# Editing a nanobody against a DUF6916 domain-containing protein

Target, a DUF6916 domain-containing protein from Alphaproteobacteria: MTDLSTLVLDSFAPHVGTAFVLEHPEVQETFTLVDATALSSHDHPMKKRDPFSLFFHGSRTDIQFNQQILPLKHEVMGELEIFVVPIARNDDGTIRYQAVFN

Starting nanobody: QVQLQESGGGLVQAGGSLRLSCAASGNIDSFIGVGWYRQAPGKEREFVAGIYGDGTYYADSVKGRFTISRDNAKNTVYLQMNSLKPEDTAVYYCAANRAYSLHEYWGQGTQVTVSS

Backbone model:
């Protein structure tokens, strides 16, 4: 299990476009990392690292994961537990998720 | 078990404000993130706003008008709703997830009605 407190924007930026697979015994879903962007630190004066946001798209149109920590596996980054929020439904019916790292 | 109770709904004129509260009780050690969702008649439940740690999240339709905040001492999450519109009319639910679980806990909902 990767320690999330050590990850920075550049940890994820090389992996934009790649799959993060949900580790769940009964539900199959794949989250494609579609964007990684810096956030303003002015809104977070007590931050331990420069804040950033990740955006994922789910692959299914029939499932939405509400705000929760997802256990994900990535071929390079290994196993990660990432808190996501379903911020929008995409035009193709899949869900757009956001994860904020502060 | 986490138990969630919403309050603060009601009838308000367009342009007005309401503040919703989501109080959590029970086994609070599993309380990790809170989201507000709403459901209008005949529509799917949709995300409104969420908070986890220092991070806040908003649906595009409410950005700039709604503010989510947390009072850790009271184990309560607030949704300040300003500049309300008739299309904000819905039952508002808070939801929380336990750590390392895909199971969600929901409150009973509170009605918000915005008259034109």
């Amino acid at each position: 299990m990767t320690d999330l407190s050590t990850l920075v924007l550049d940890s994820f930026a090389p992996h934009v476009g790649t799959a993060f697979v949900l580790e769940h015994p009964e539900v199959q879903e794949t989250f494609t990392l579609v964007d990684a962007t810096a956030l303003s630190s002015h809104d977070h004066p007590m931050k331990k690292r420069d804040p950033f946001s990740l955006f994922f798209h789910g692959s299914r149109t029939d499932i939405q994961f509400n705000q929760q920590i997802l256990p994900l596996k990535h071929e390079v980054m290994g196993e990660l537990e990432i808190f996501v929020v379903p911020i929008a439904r995409n035009d193709d019916g899949t869900i757009r998720y956001q994860a904020v790292f502060n | 078990q986490v138990q969630l109770q919403e309050s603060g709904g009601g009838l308000v004129q367009a342009g007005g404000s309401l503040r919703l509260s989501c109080a959590a009780s029970g086994n609070i050690d599993s309380f990790i993130g809170v989201g507000w969702y709403r459901q209008a008649p005949g529509k799917e439940r949709e995300f409104v706003a969420g908070i986890y740690g220092d991070g806040t999240y908003y649906a595009d339709s409410v950005k700039g008008r709604f503010t989510i905040s947390r009072d850790n001492a009271k184990n309560t999450v607030y949704l300040q709703m300003n500049s309300l519109k008739p299309e904000d009319t819905a039952v508002y639910y808070c939801a929380a997830n336990r750590a390392y679980s895909l199971h969600e806990y929901w409150g009973q909902g509170t009605q918000v009605t915005v008259s034109s």

The site is a set of strands bordered by loops. It combines a hydrophobic surface, including target I69, F83 and V85, with a polar stretch, target N66 to Q68. Numbering is sequential along each chain and follows no antibody scheme.

At the start, binder I32, F47, Y52 and Y57 cover the hydrophobic surface, while binder Y37, E104 and the A95 backbone hydrogen-bond to the polar stretch. Binder Y100 hydrogen-bonds to target E81, and binder E44 forms a salt bridge with target R89.

All structures and effects on binding here are computed predictions, not measurements. Each step is compared with the current lead, initially the starting nanobody.

## 1. Y100N

With Y100N, the binder is expected to bind less tightly. The CDR3 tyrosine lies against target E81 and hydrogen-bonds to it. Asparagine can also donate a hydrogen bond, but probably lacks the reach and broad surface of the ring. The variant cannot be placed reliably on the target, and Y100 stays.

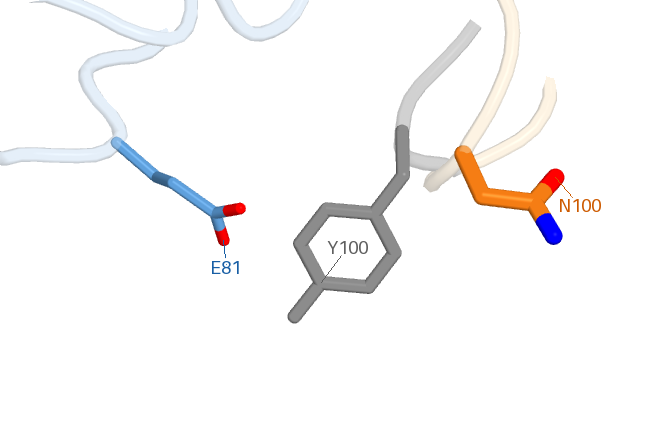
Y100N beside target E81, with the old side chain in gray, the new one in orange and the target in blue. These views use one predicted model apiece and draw its polar contacts as dashes; only those that persist from model to model count as bonds in the text.

## 2. Y52F, A96H and N97S

Together, Y52F, A96H and N97S decrease the binder's predicted affinity. In the current lead, Y52 in CDR2 rests on target F83, while A96 and N97 in CDR3 only graze the polar stretch. The edits remove a hydroxyl, add a bulky ring and shorten a polar side chain. The variant's placement is uncertain, so no single edit can be blamed, and none is kept.

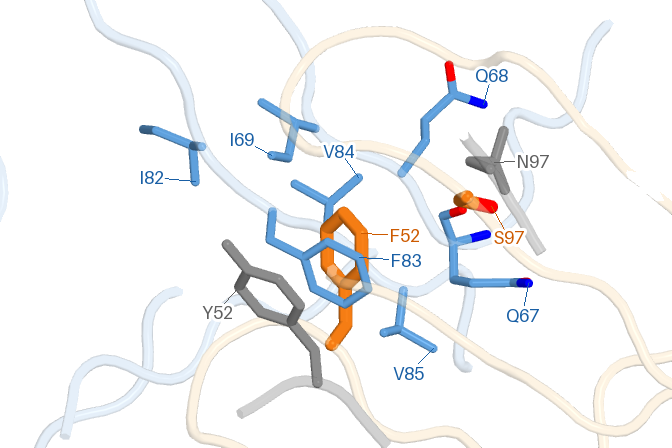
Y52F and N97S, overlaid on the earlier pose near target Q67, Q68, I69 and F83.

## 3. Y52I

If the binder is given Y52I, it is predicted to bind the target worse. Isoleucine is hydrophobic, but its branched shape may be a poor substitute for a flat ring against target F83. There is no dependable pose to confirm this, and Y52 stays.

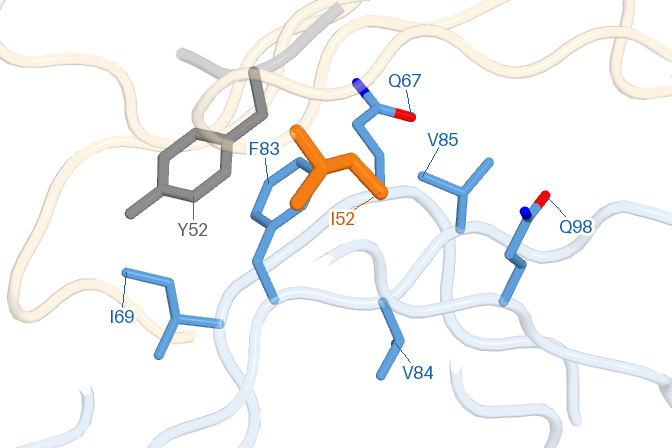
Y52I, overlaid on the earlier pose near target I69, F83 and V85.

## 4. L102F

When L102F is introduced into the current lead, predicted binding improves. The CDR3 leucine only brushes target H24 and Q68, whereas phenylalanine settles against both and reaches target P71. Binder Y37 also gains contact with target P86. The larger, flatter side chain seems to cover a patch that leucine leaves mostly unused. L102F is carried forward.

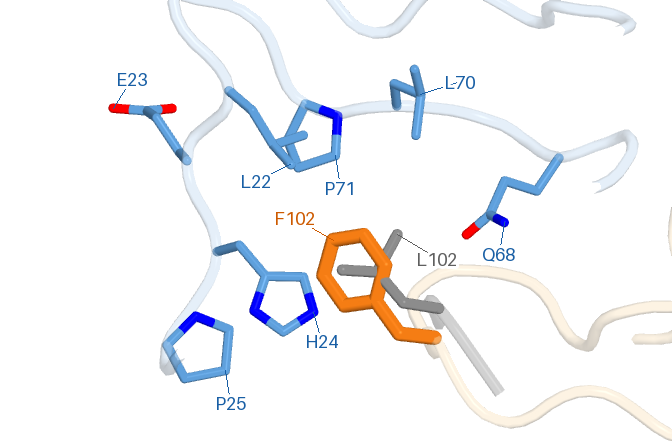
L102F among target L22, H24, Q68 and P71.

## 5. S101T

With S101T, the binder is expected to bind far less tightly. The CDR3 serine makes only glancing contact with target Q68, and the variant has no reliable placement. Threonine's extra methyl group could alter the loop's shape, but the contacts do not explain so large a loss. The current lead is unchanged.

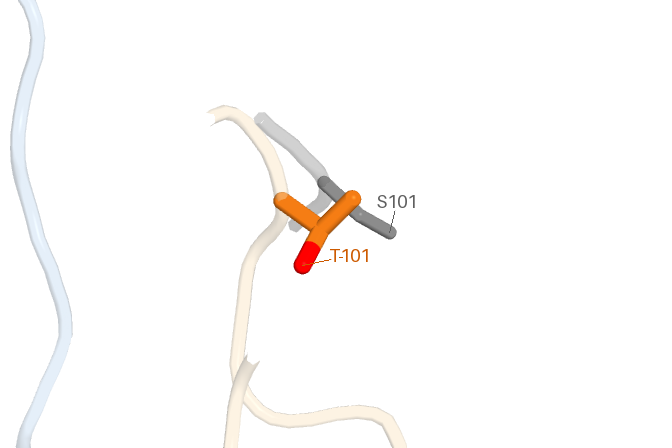
S101T, overlaid on the earlier pose, with no target residue near enough to draw.

## 6. I32A, G55N and S101T

In combination, I32A, G55N and S101T greatly increase the binder's predicted affinity. In CDR1, the smaller A32 keeps the contact with target I69 and adds target F83. In CDR2, where glycine scarcely met target N102, N55 hydrogen-bonds to it and leans on target V100. Binder T101 makes no consistent contact.

Elsewhere, the binder's G33 backbone bonds to target Q67 and binder Y100 reaches target I69, while binder Y57 releases target Q98, A99 and the V100 backbone. A closer CDR1 fit and a new polar anchor could explain the gain, but neither edit is isolated. All three are carried forward, including the S101T that was so costly alone: an edit's effect can depend on its company.

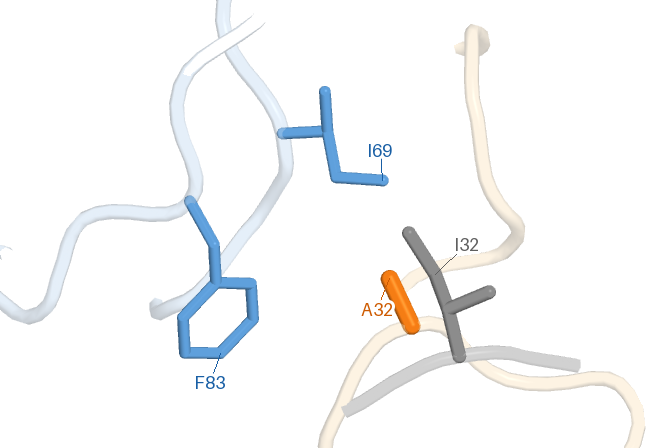
I32A beside target I69 and F83.

## 7. F102K

Given F102K, the binder is predicted to bind the target far worse. The ring by now sits against target L22, H24 and P71, whereas lysine only skims H24. Binder E104 also loses its hold on target N66, although binder Y37 gains a hydrogen bond there. A flexible, charged side chain appears ill suited to this largely nonpolar patch, and F102 stays.

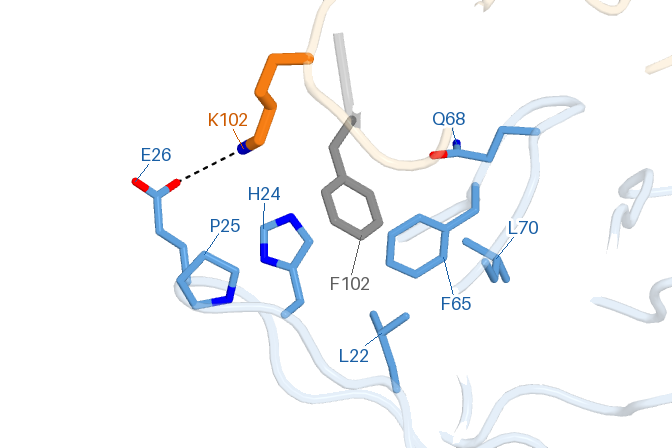
F102K near target L22, H24, F65 and Q68.

## 8. E104D

When E104D enters the current lead, modelled binding improves. The CDR3 glutamate hydrogen-bonds to the backbone of target N66; aspartate, one methylene shorter, bonds to its side chain. Binder Y37 gains a bond to target N66, binder N55 gains one to the target V100 backbone, and binder F102 reaches target F65. The binder's G33 backbone bond to target Q67 is lost.

Since the charge is the same, the shorter reach probably lets the surrounding interface fit better. E104D is carried forward.

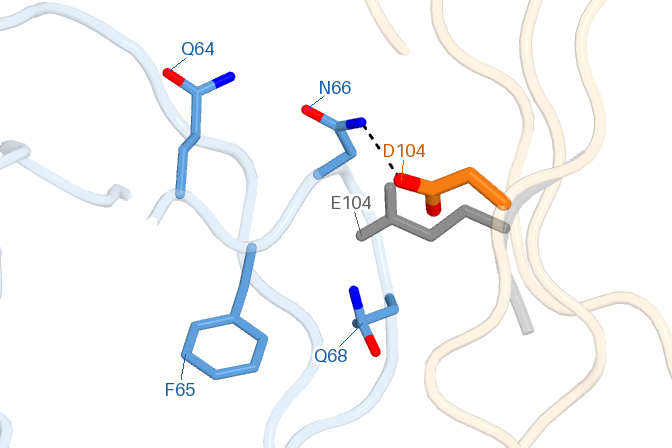
E104D beside target Q64, F65, N66 and Q68.

## 9. G33M, Y100W and D104R

With G33M, Y100W and D104R, the binder is expected to bind far less tightly. In the current lead, G33 lightly meets target Q67 and F83, Y100 engages target I69 and E81, and D104 bonds to target N66. Every edit adds bulk; Y100W also removes the hydroxyl, and D104R reverses a charge. Any of these could matter, and no trustworthy pose emerges. None is kept.

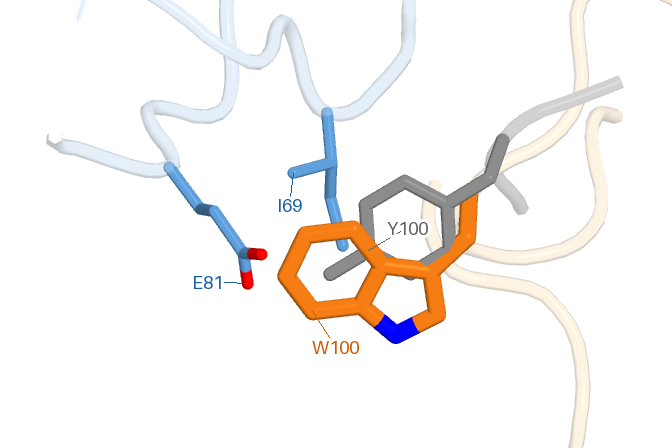
Y100W, overlaid on the earlier pose beside target I69 and E81.

## 10. N97E

Within the binder, the N97E edit sharply decreases predicted affinity. The CDR3 asparagine now rests against target Q68. Glutamate is longer and would bring a negative charge into a spot that may be too enclosed for it. The variant's position is unresolved, so this remains an inference. N97 stays.

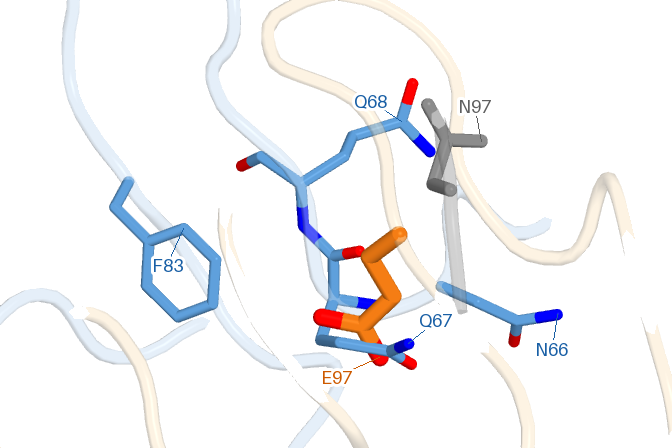
N97E, overlaid on the earlier pose near target N66, Q67, Q68 and F83.

## 11. G33F, Y57I and D104E

If the binder is given G33F, Y57I and D104E, it is predicted to bind far worse. Binder F33 presses against target Q67, F83 and V85, and the pose shifts. Binder I57 keeps target V85 and V100 but loses F83, while binder E104 no longer bonds to target N66.

Binder A32 leaves target I69, and binder Y37 and N55 lose their bonds to target N66 and the V100 backbone, respectively. A ring in place of glycine may act as a wedge, though the edits are not separated here. All are dropped.

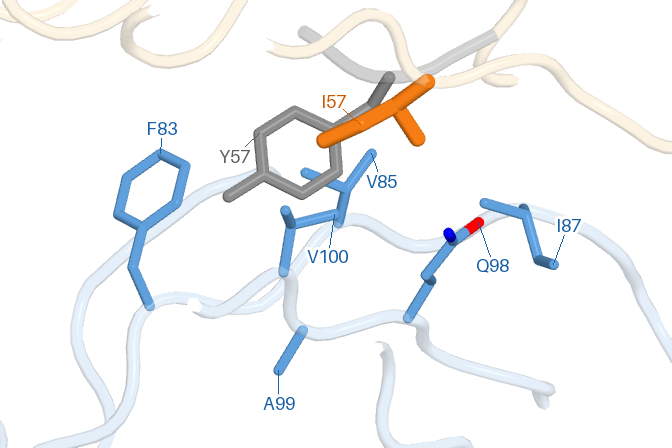
Y57I near target F83, V85, Q98 and V100.

## 12. F102L

When F102L is introduced into the current lead, predicted binding declines. Leucine touches target I63 and F65 but gives up target L22, H24 and P71. The binder's G33 backbone regains its bond to target Q67, evidently without compensating. This reversal of step 4 again favors the ring, so F102 stays.

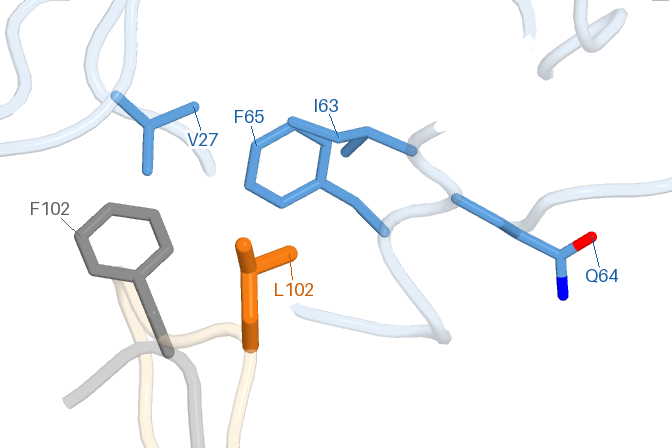
F102L near target V27, I63, Q64 and F65, with the old binder overlaid on the new pose.

## 13. N55S, Y57R and A59F

With N55S, Y57R and A59F, all in CDR2, the binder is expected to bind far less tightly. Serine may be too short for the bonds N55 makes to target V100 and N102. Arginine puts a charge where Y57 covers target F83, V85 and V100, and phenylalanine adds bulk where A59 just reaches target I87. The variant cannot be positioned with confidence and the causes cannot be separated. None is kept.

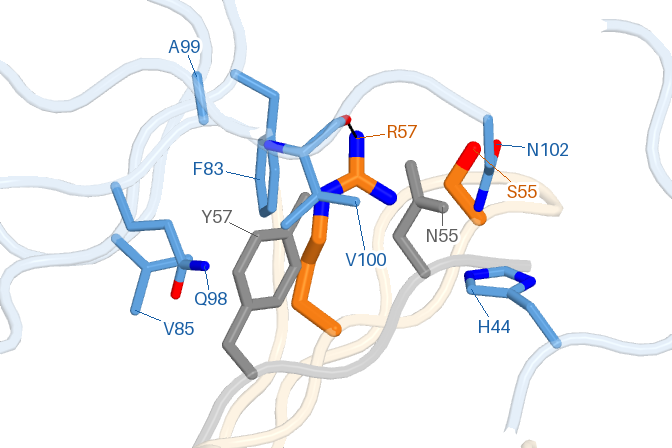
Y57R and N55S near target F83, V85, V100 and N102.

## 14. A32S

The A32S edit leaves the binder's predicted affinity about the same. Serine contacts target I69 as alanine does, and binder Y57 picks up target Q98. This CDR1 position seems to accept a small side chain with or without a hydroxyl. With no clear gain, A32 stays.

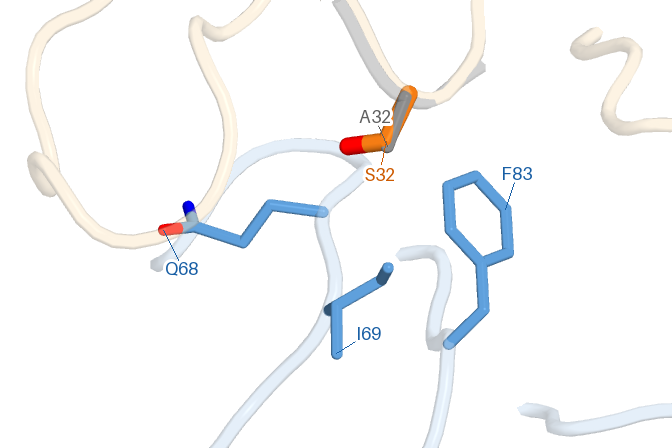
A32S beside target Q68, I69 and F83.

## 15. Y57I

Given Y57I alone, the binder is predicted to bind about as well as before. Isoleucine keeps target F83, V85 and V100 and adds target Q98 and A99. Meanwhile, binder N55 loses its bond to target N102, and binder W106 parts from target N66.

Hydrophobic coverage apparently suffices here without a ring. This suggests that the loss in step 11 arises from the other edits or from the combination. The current lead keeps Y57.

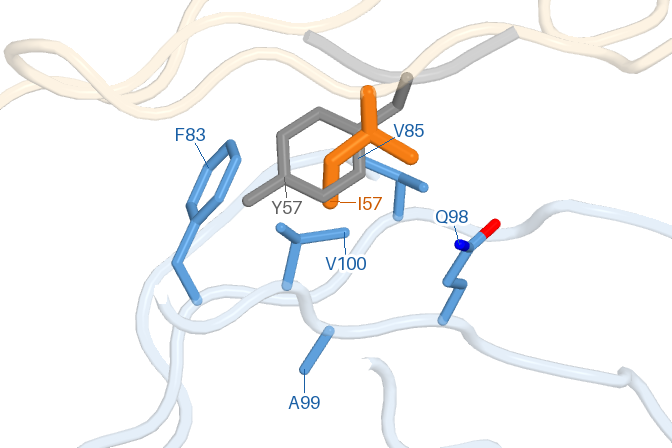
Y57I against target F83, V85, Q98, A99 and V100.

## 16. Y52K

When Y52K is introduced, modelled binding declines steeply. The tyrosine now spans target I69 and F83, and the lysine variant finds no convincing placement. Removing the ring and bringing a charge to a hydrophobic surface would plausibly both be costly, in keeping with the smaller loss for isoleucine in step 3. Y52 stays.

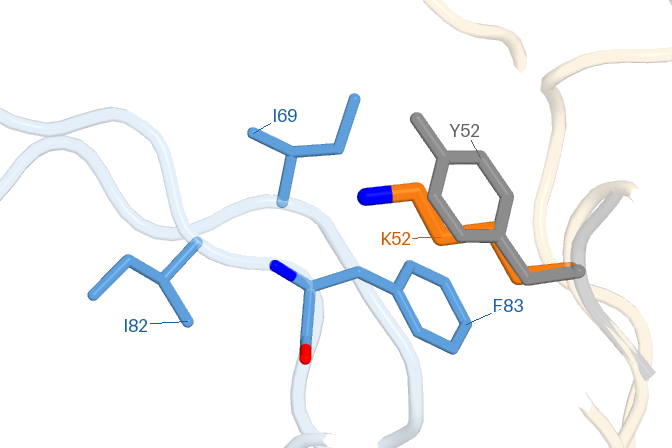
Y52K, overlaid on the earlier pose near target I69, I82 and F83.

## 17. F102M

With F102M, the binder is expected to bind far less tightly. Methionine retains target H24 and F65 but misses L22 and P71. Binder A32 also loses target I69, while the binder's G33 backbone bonds to target Q67. Hydrophobicity alone seems insufficient without the broad, rigid ring, although the contacts do not clearly explain why methionine fares worse than leucine. F102 stays.

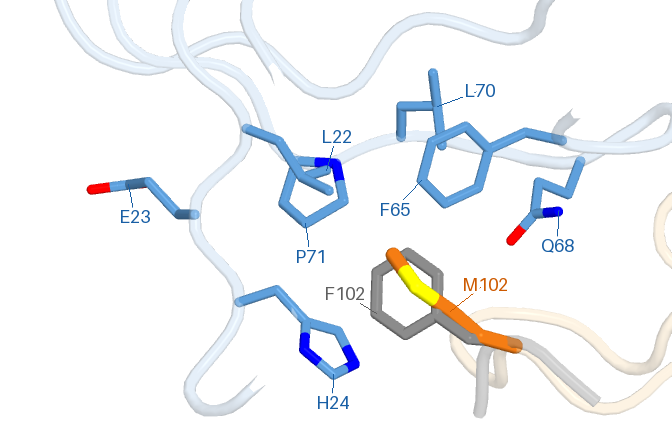
F102M among target L22, H24, F65 and P71.

## The resulting design

The best design is the one reached in step 8: QVQLQESGGGLVQAGGSLRLSCAASGNIDSFAGVGWYRQAPGKEREFVAGIYGDNTYYADSVKGRFTISRDNAKNTVYLQMNSLKPEDTAVYYCAANRAYTFHDYWGQGTQVTVSS

It carries I32A, G55N, S101T, L102F and E104D. Its interface is modelled with confidence, and it is predicted to bind far better than the starting nanobody.

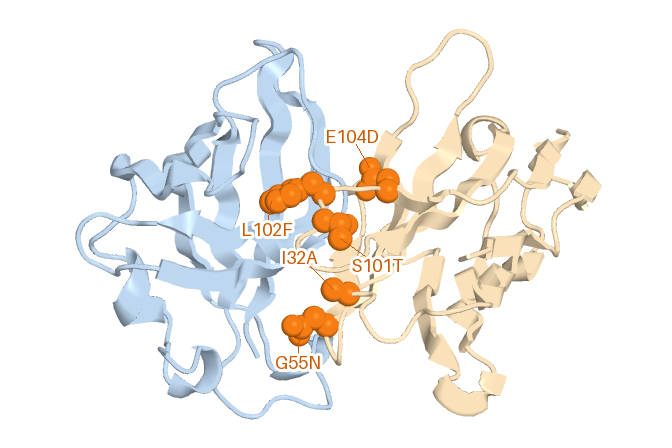
The final complex, with the target in pale blue, the binder in pale orange and the side chains that differ from the start as orange spheres.

## What this target wants from a binder

The predictions favor aromatic side chains at three binder positions: F102 against target L22, H24, F65 and P71; Y52 across target I69 and F83; and Y100 on target I69, with a hydrogen bond to E81. Binder position 57 is more permissive, covering target F83, V85 and V100 with either tyrosine or isoleucine.

Short polar side chains suit the polar parts of the site. Binder D104 is preferred over glutamate at target N66, and neutral N97 over glutamate beside target Q68. Binder N55 bonds to target V100 and N102, though its benefit is never isolated. Alanine or serine serves at binder position 32. The binder's framework also contributes, untested by any edit: Y37 and W106 at the polar stretch, F47 on target V85 to I87, and E44 paired with target R89.

The predictions argue against lysine at binder position 52 or 102, against aliphatic replacements for either ring, and against shortening Y100 to asparagine. Bulk at binder G33 and arginine at 57 or 104 are also suspect, although they appear only alongside other edits. S101T is tolerated here only together with I32A and G55N, so it is best not adopted alone.